The target is a HEPN domain-containing protein from Flavobacteriaceae, possibly a single domain of it.

Target sequence: MARKYLSQAKKELGKKEAFYIALEKALHNFLKAKLNIETSDISKEKITSLLEDRNIDAATINEFMEVLDDCDFARYTPTTNVMMQQEFDKAKQVITKIDKQL

Starting nanobody, numbered sequentially: QVQLVESGGGLVQAGGSLRLSCAASGSNVSTSNNGWYRQAPGKQRELVAAINRDGIITYADSVKGRFTLSRDNAKNTVYLQMNSLKPEDTAVYYCNVYRYGSYWGQGTQVTVSS

The predicted pose of the binder on its target:
């Protein structure tokens, strides 16, 4: 399940800009598919609210939102291959947790 | 509400030192991604130094060995110690925090005279 959404981000590991763009897109596509919503231009506040409405626990919501914050941070900050791999693993874990709670 | 207040800027001669402070409220700096960026007139904003929520610090090549980023979690404050300052370091320095969005301070002017 997580592999389906993260395949493009996995291909882009090591390519800073492409990786974080693909990772953010994967998280939005996951939300679109699982919550049956359009996530284009959706605010982080709205994402939080939608996940709360689906009874996702607060800790899991925080983890998801942290990955989104890290993607924004990476636009202005150099990253390493180790950091990209760690972020990929965090994203995989959090979308798996959300899917199990849905 | 996340609020950031920068301080410590000013006028200094080349070779001198300044310490910038970014006092945060409404967000815990130890659980956030934080950064210092600068913008000179007519130039794009550029990274100076950043620290992620895991404590990994990154410096721009132009400041490595001269600038040191630190966090004081008890004071909820991020610092930038700037040593061996050059006229090229003249800019407005901004701190930011990433916590469910990006928050920026108003900036503090650093002017390095030759």
């Amino acid at each position: 399940m997580a592999r389906k959404y993260l395949s493009q981000a996995k291909k882009e590991l090591g390519k800073k800009e492409a990786f974080y763009i693909a990772l953010e897109k994967a998280l939005h596509n996951f939300l679109k598919a699982k919550l049956n919503i359009e996530t284009s231009d959706i605010s982080k506040e709205k994402i939080t609210s939608l996940l709360e409405d689906r009874n996702i626990d607060a800790a899991t919501i925080n983890e998801f939102m942290e990955v989104l914050d890290d993607c924004d941070f990476a636009r202005y900050t150099p990253t390493t291959n180790v950091m990209m791999q760690q972020e990929f693993d965090k994203a995989k874990q959090v979308i798996t947790k959300i899917d199990k709670q849905l | 509400q996340v609020q950031l207040v920068e301080s410590g800027g000013g006028l200094v001669q080349a070779g001198g030192s300044l310490r910038l402070s970014c006092a945060a409220s409404g967000s815990n700096v130890s659980t956030s991604n934080n950064g210092w960026y600068r913008q000179a007139p007519g130039k794009q904003r550029e990274l100076v130094a950043a620290i992620n929520r895991d404590g990994i610090i990154t410096y721009a090549d132009s400041v490595k060995g001269r600038f040191t980023l630190s966090r004081d979690n008890a004071k909820n404050t991020v610092y930038l110690q700037m040593n061996s300052l050059k006229p090229e370091d003249t800019a407005v320095y901004y701190c930011n925090v990433y916590r469910y969005g990006s928050y920026w301070g108003q900036g503090t002017q650093v002017t390095v005279s030759s």

All structures here are computed rather than measured, and every effect described rests on a model's scoring of the predicted interface.

## Round 1: I56V and Y98F

Together, I56V in CDR2 and Y98F in CDR3 are predicted to improve binding, and the variant becomes the template, the design on which further edits are made. Neither side chain at 56 touches the target consistently. Without its hydroxyl, the ring at 98 still lies against the target's D72 and F73 and also reaches Y76, as does the binder's W104. Closer aromatic packing may outweigh a lost salt bridge between binder D54 and target K90, though neither edit is tested alone.

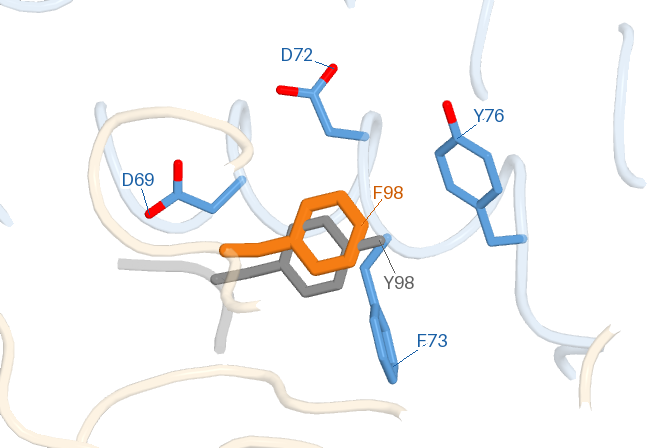
Y98F beside target D69, D72, F73 and Y76, with the old side chain gray, the new one orange and target residues blue. Dashes in these pictures mark polar contacts in a single prediction; a bond that most other predictions lack is treated as absent in the text.

## Round 2: F98Y and Y100F

Combining F98Y and Y100F in CDR3 makes predicted binding far weaker, so the template stands. The model cannot place this variant reliably. In the template, Y100 hydrogen-bonds to the target's N62, rests against M65 and bonds to D69 through its backbone. Phenylalanine lacks the hydroxyl that probably serves N62, but the return to tyrosine at 98 may also contribute.

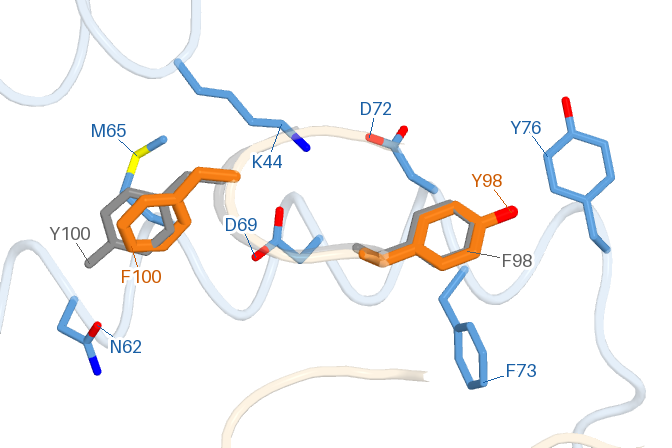
Y100F and F98Y with target K44, N62, M65, D69, D72, F73 and Y76.

## Round 3: R53H and Y100I

R53H in CDR2, paired with Y100I, is inferior by the score and is dropped. R53 forms salt bridges with the target's E66 and D70. The shorter, mostly neutral histidine touches E66 and hydrogen-bonds to D70, but makes neither bridge. I100 trades the target's N62 and M65 for K44 and E45, and binder G101 loses its backbone hydrogen bond to D69. A new salt bridge from binder R99 to D69 apparently cannot compensate.

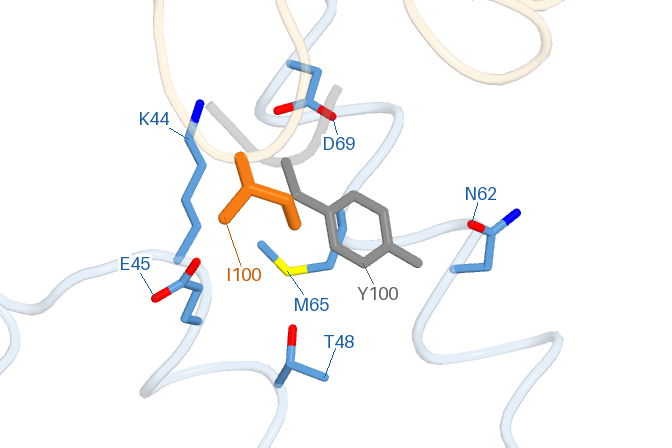
Y100I with target K44, E45, T48, N62, M65 and D69.

## Round 4: R53K and T58E

The CDR2 edits R53K and T58E are expected to hurt badly, and neither is kept. The modelled complex is too uncertain to read. Lysine retains the charge but lacks arginine's broad guanidinium group, which suits bridging the target's E66 and D70. Glutamate brings a charge to where T58 meets the target's nonpolar P78. Either could be responsible.

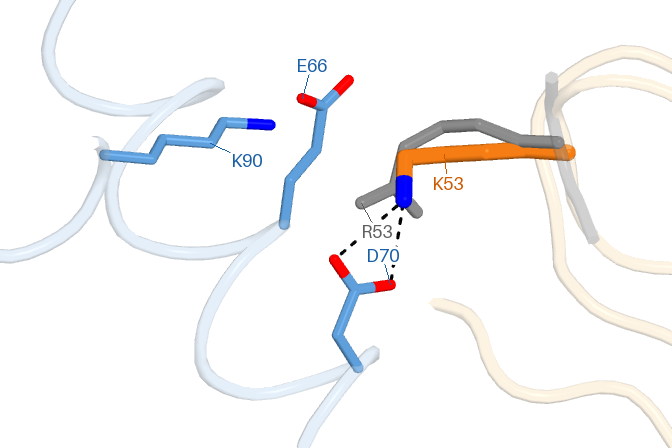
R53K with target E66, D70 and K90.

## Round 5: F98Y and R99K

With F98Y and R99K in CDR3, predicted binding is weaker and the template is unchanged. R99 hydrogen-bonds to the target's N62 and pairs with E66, whereas lysine only grazes N62 and D69. Binder residues 98 and W104 both lose touch with target Y76, reversing the gains of round 1, and binder Y37 loses a hydrogen bond to T77. Both the polar and the aromatic losses may matter.

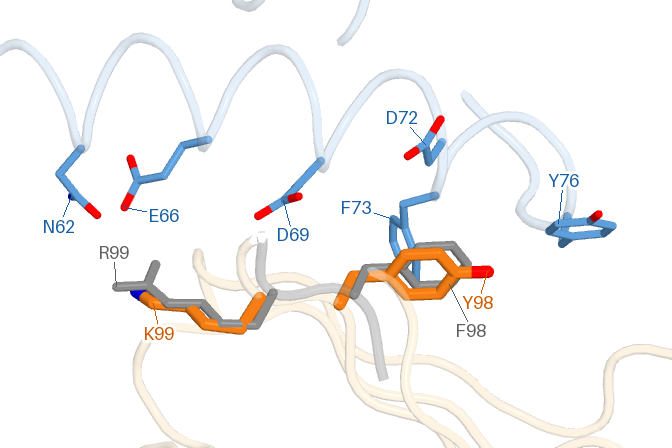
F98Y and R99K with target N62, E66, D69, D72, F73 and Y76.

## Round 6: R53Y

On its own, R53Y is predicted to impair binding severely, and it is discarded. No dependable binding mode emerges. A neutral ring cannot reproduce the salt bridges to the target's E66 and D70, and this single edit supports the inference that arginine suits that acidic pair, despite the like charge of target K90 nearby.

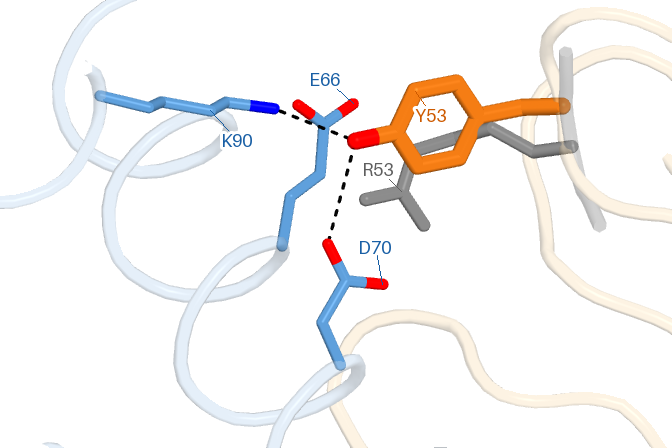
R53Y with target E66, D70 and K90.

## Round 7: N34W

N34W in CDR1 is expected to help, and it joins the template. Both asparagine and tryptophan only brush the target's F73, so direct contacts do not explain the gain. The binder's F98 now also touches target D69, suggesting that the bulky indole may act indirectly by supporting CDR3.

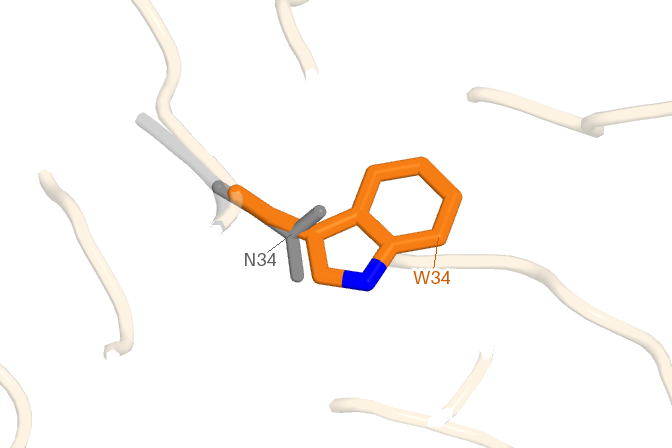
N34W, with no target residue close enough to be drawn.

## Round 8: Y100G

The CDR3 edit Y100G weakens predicted binding and is not carried forward. Glycine keeps the backbone bond to the target's D69 but has no side chain for N62 or M65. Its neighbors F98 and G101 also lose their hold on D69, although the bridge from binder D54 to target K90 returns. The tyrosine probably both grips the target and steadies the loop.

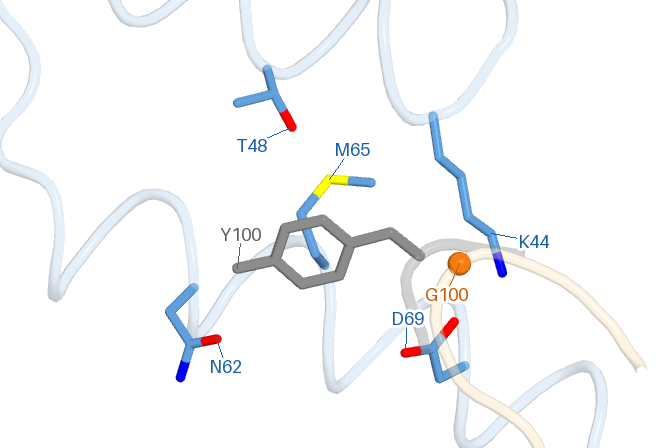
Y100G with target K44, T48, N62, M65 and D69.

## Round 9: Y100S and G101D

A variant carrying Y100S and G101D is far inferior by the score, leaving the template in place. Its position on the target is unresolved. Serine is probably too short to replace tyrosine against the target's N62 and M65, while aspartate introduces a negative charge where the G101 backbone bonds to the acidic D69.

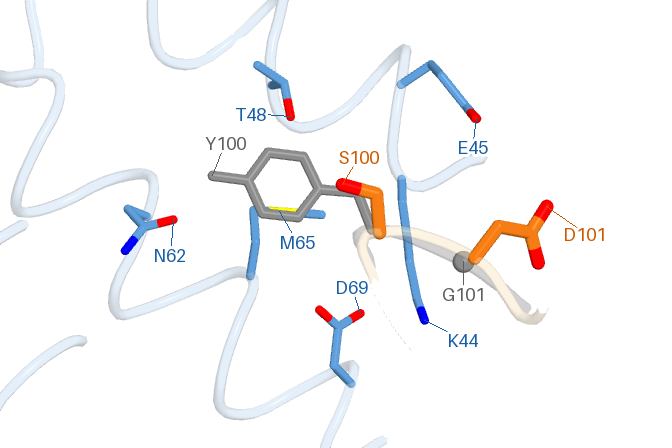
Y100S and G101D with target K44, E45, T48, N62, M65 and D69.

## Round 10: F98R

F98R alone is expected to hurt greatly and is set aside. The model finds no convincing arrangement for the complex. F98 lies against the target's D69, D72, F73 and Y76. Two acidic neighbors might seem to invite arginine, but this site appears to prefer a flat, nonpolar ring beside its two aromatic residues.

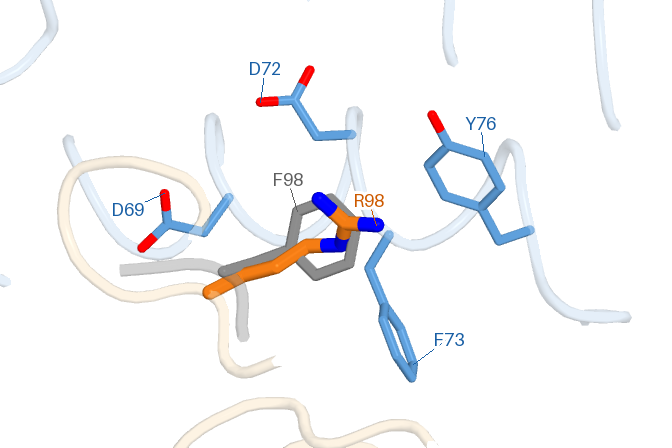
F98R with target D69, D72, F73 and Y76.

## Round 11: N33R

Predicted binding is much weaker after N33R in CDR1, so asparagine stays. N33 hydrogen-bonds to the target's D70 and touches F73. Arginine keeps the F73 contact and forms salt bridges with E66, D69 and D70, while binder R53 gains bridges to E63 and E87. However, binder A50 and N52 lose contact with target F73, and Y37 with Y76. The long side chain seems to shift the nanobody off the aromatic patch, a cost that extra salt bridges do not repay.

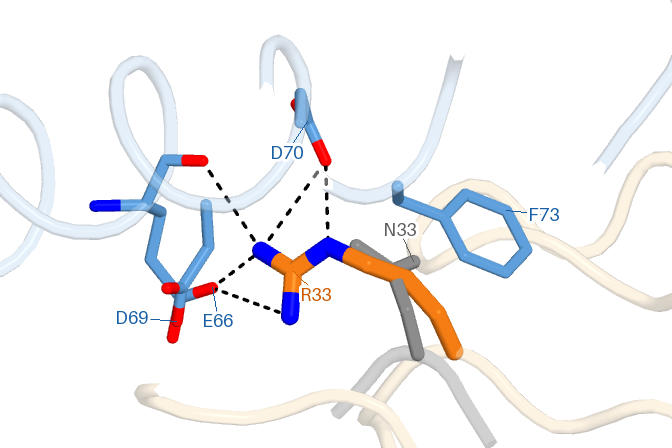
N33R with target E66, D69, D70 and F73.

## Round 12: Y100F and G101D

Y100F with G101D is predicted to impair binding, and the template is retained. F100 keeps the target's M65 and D69 and adds K44 and E45, but loses the hydrogen bond to N62. D101 gives up the backbone bond to D69 and finds no lasting partner. The setback is smaller than with serine in round 9, perhaps because a ring still covers M65.

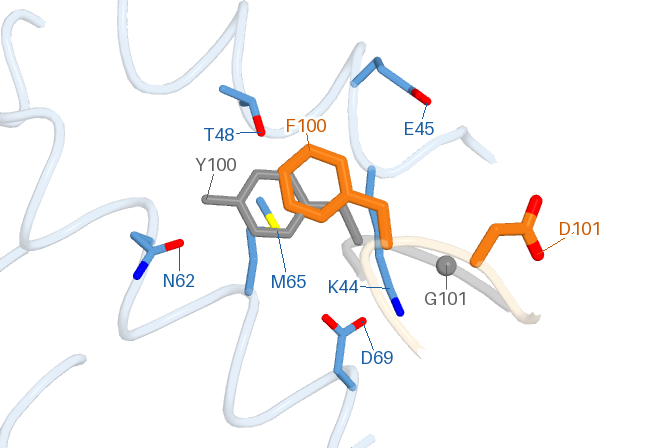
Y100F and G101D with target K44, E45, T48, N62, M65 and D69.

## Round 13: F98W and Y100I

By the score, F98W plus Y100I is inferior, and both edits are left behind. The larger W98 still meets the target's D72, F73 and Y76, but no longer D69. I100 touches K44, E45 and M65 and keeps its backbone bond to D69, yet cannot hydrogen-bond to N62. The cost cannot be assigned to either edit alone.

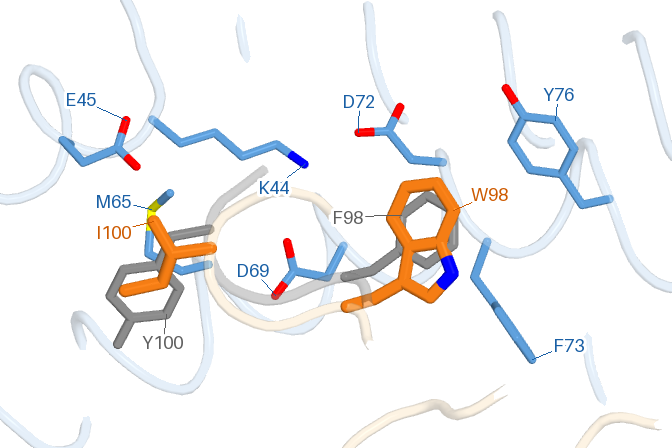
Y100I and F98W with target K44, E45, M65, D69, D72, F73 and Y76.

## Round 14: F98Y and G101A

F98Y and G101A together are expected to hurt substantially, so the template holds. Both positions lose their contact with the target's D69. The unedited Y100 gives up its bond to target N62 and engages K44, while binder N52 leaves F73. Even a methyl group at 101 may disturb a loop shape that glycine allows, though the hydroxyl at 98 could share the blame.

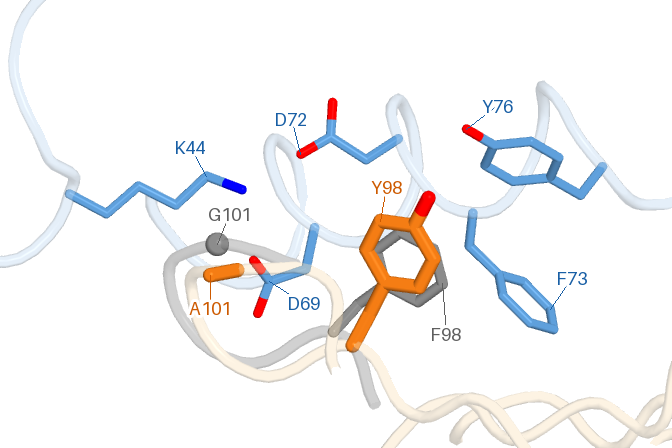
F98Y and G101A with target K44, D69, D72, F73 and Y76.

## Round 15: N33Y and Y100K

Introducing N33Y and Y100K leaves predicted binding far weaker, and neither is adopted. With no trustworthy model of the complex, the reasons are tentative. Tyrosine may be too large for the place N33 occupies by the target's D70 and F73, and lysine replaces the ring against M65 with a flexible, charged chain.

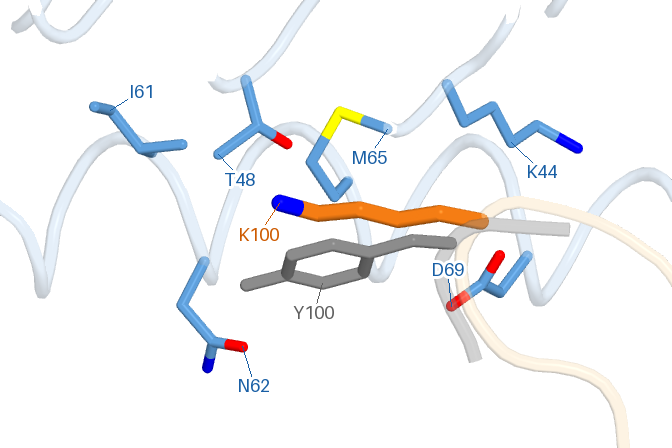
Y100K laid onto the template's pose, with target K44, T48, I61, N62, M65 and D69.

## Round 16: A50T and S102A

A50T in CDR2 and S102A in CDR3 are predicted to improve binding, and both enter the template. Threonine preserves alanine's contact with the target's F73 and also touches and hydrogen-bonds to T77, while binder V56 now reaches target M83. Position 102 has no consistent contact before or after. A50T is therefore the likelier contributor, although it is not tested separately.

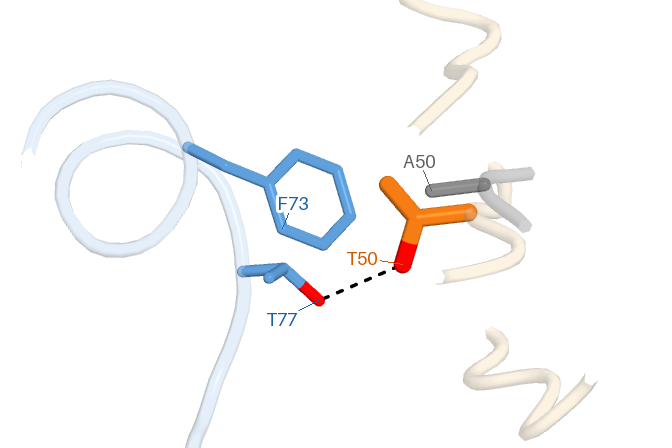
A50T with target F73 and T77.

## What the target wants

The best design carries N34W, A50T, I56V, Y98F and S102A. It is far superior to the start by the score, and its modelled interface is moderately confident.

Final sequence: QVQLVESGGGLVQAGGSLRLSCAASGSNVSTSNWGWYRQAPGKQRELVATINRDGVITYADSVKGRFTLSRDNAKNTVYLQMNSLKPEDTAVYYCNVFRYGAYWGQGTQVTVSS

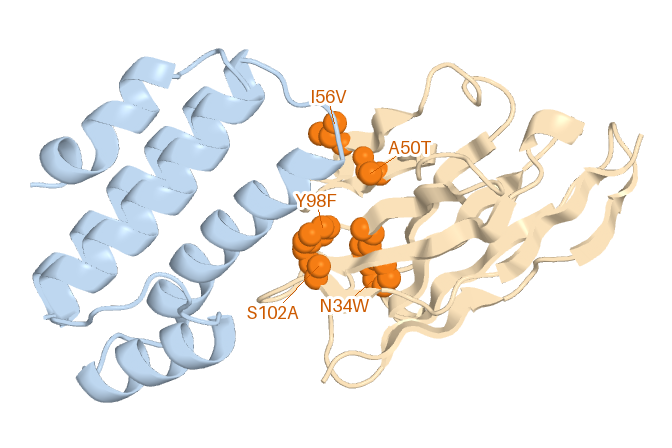
The final complex, with the target pale blue, the binder pale orange and side chains that differ from the start as orange spheres.

The predictions favor covering the target's F73 and Y76, with phenylalanine at binder position 98 supported by Y37, N52 and W104. They favor a compact hydrogen-bonding residue at 33 for target D70, arginine at 53 for E66 and D70, and arginine at 99 for N62. Tyrosine at 100 serves both N62 and M65, and with glycine at 101 it presents the loop's backbone to D69. At the edge, the small side chains T50, V56 and T58 meet the target's T77, M83 and P78, while tryptophan at 34 seems to help indirectly.

The predictions argue against bulk at 33, charge at 98, and replacing R53, Y100 or G101, although much of that evidence comes from paired edits. Acidic as this surface is, added positive charge is not expected to help when it costs the aromatic packing.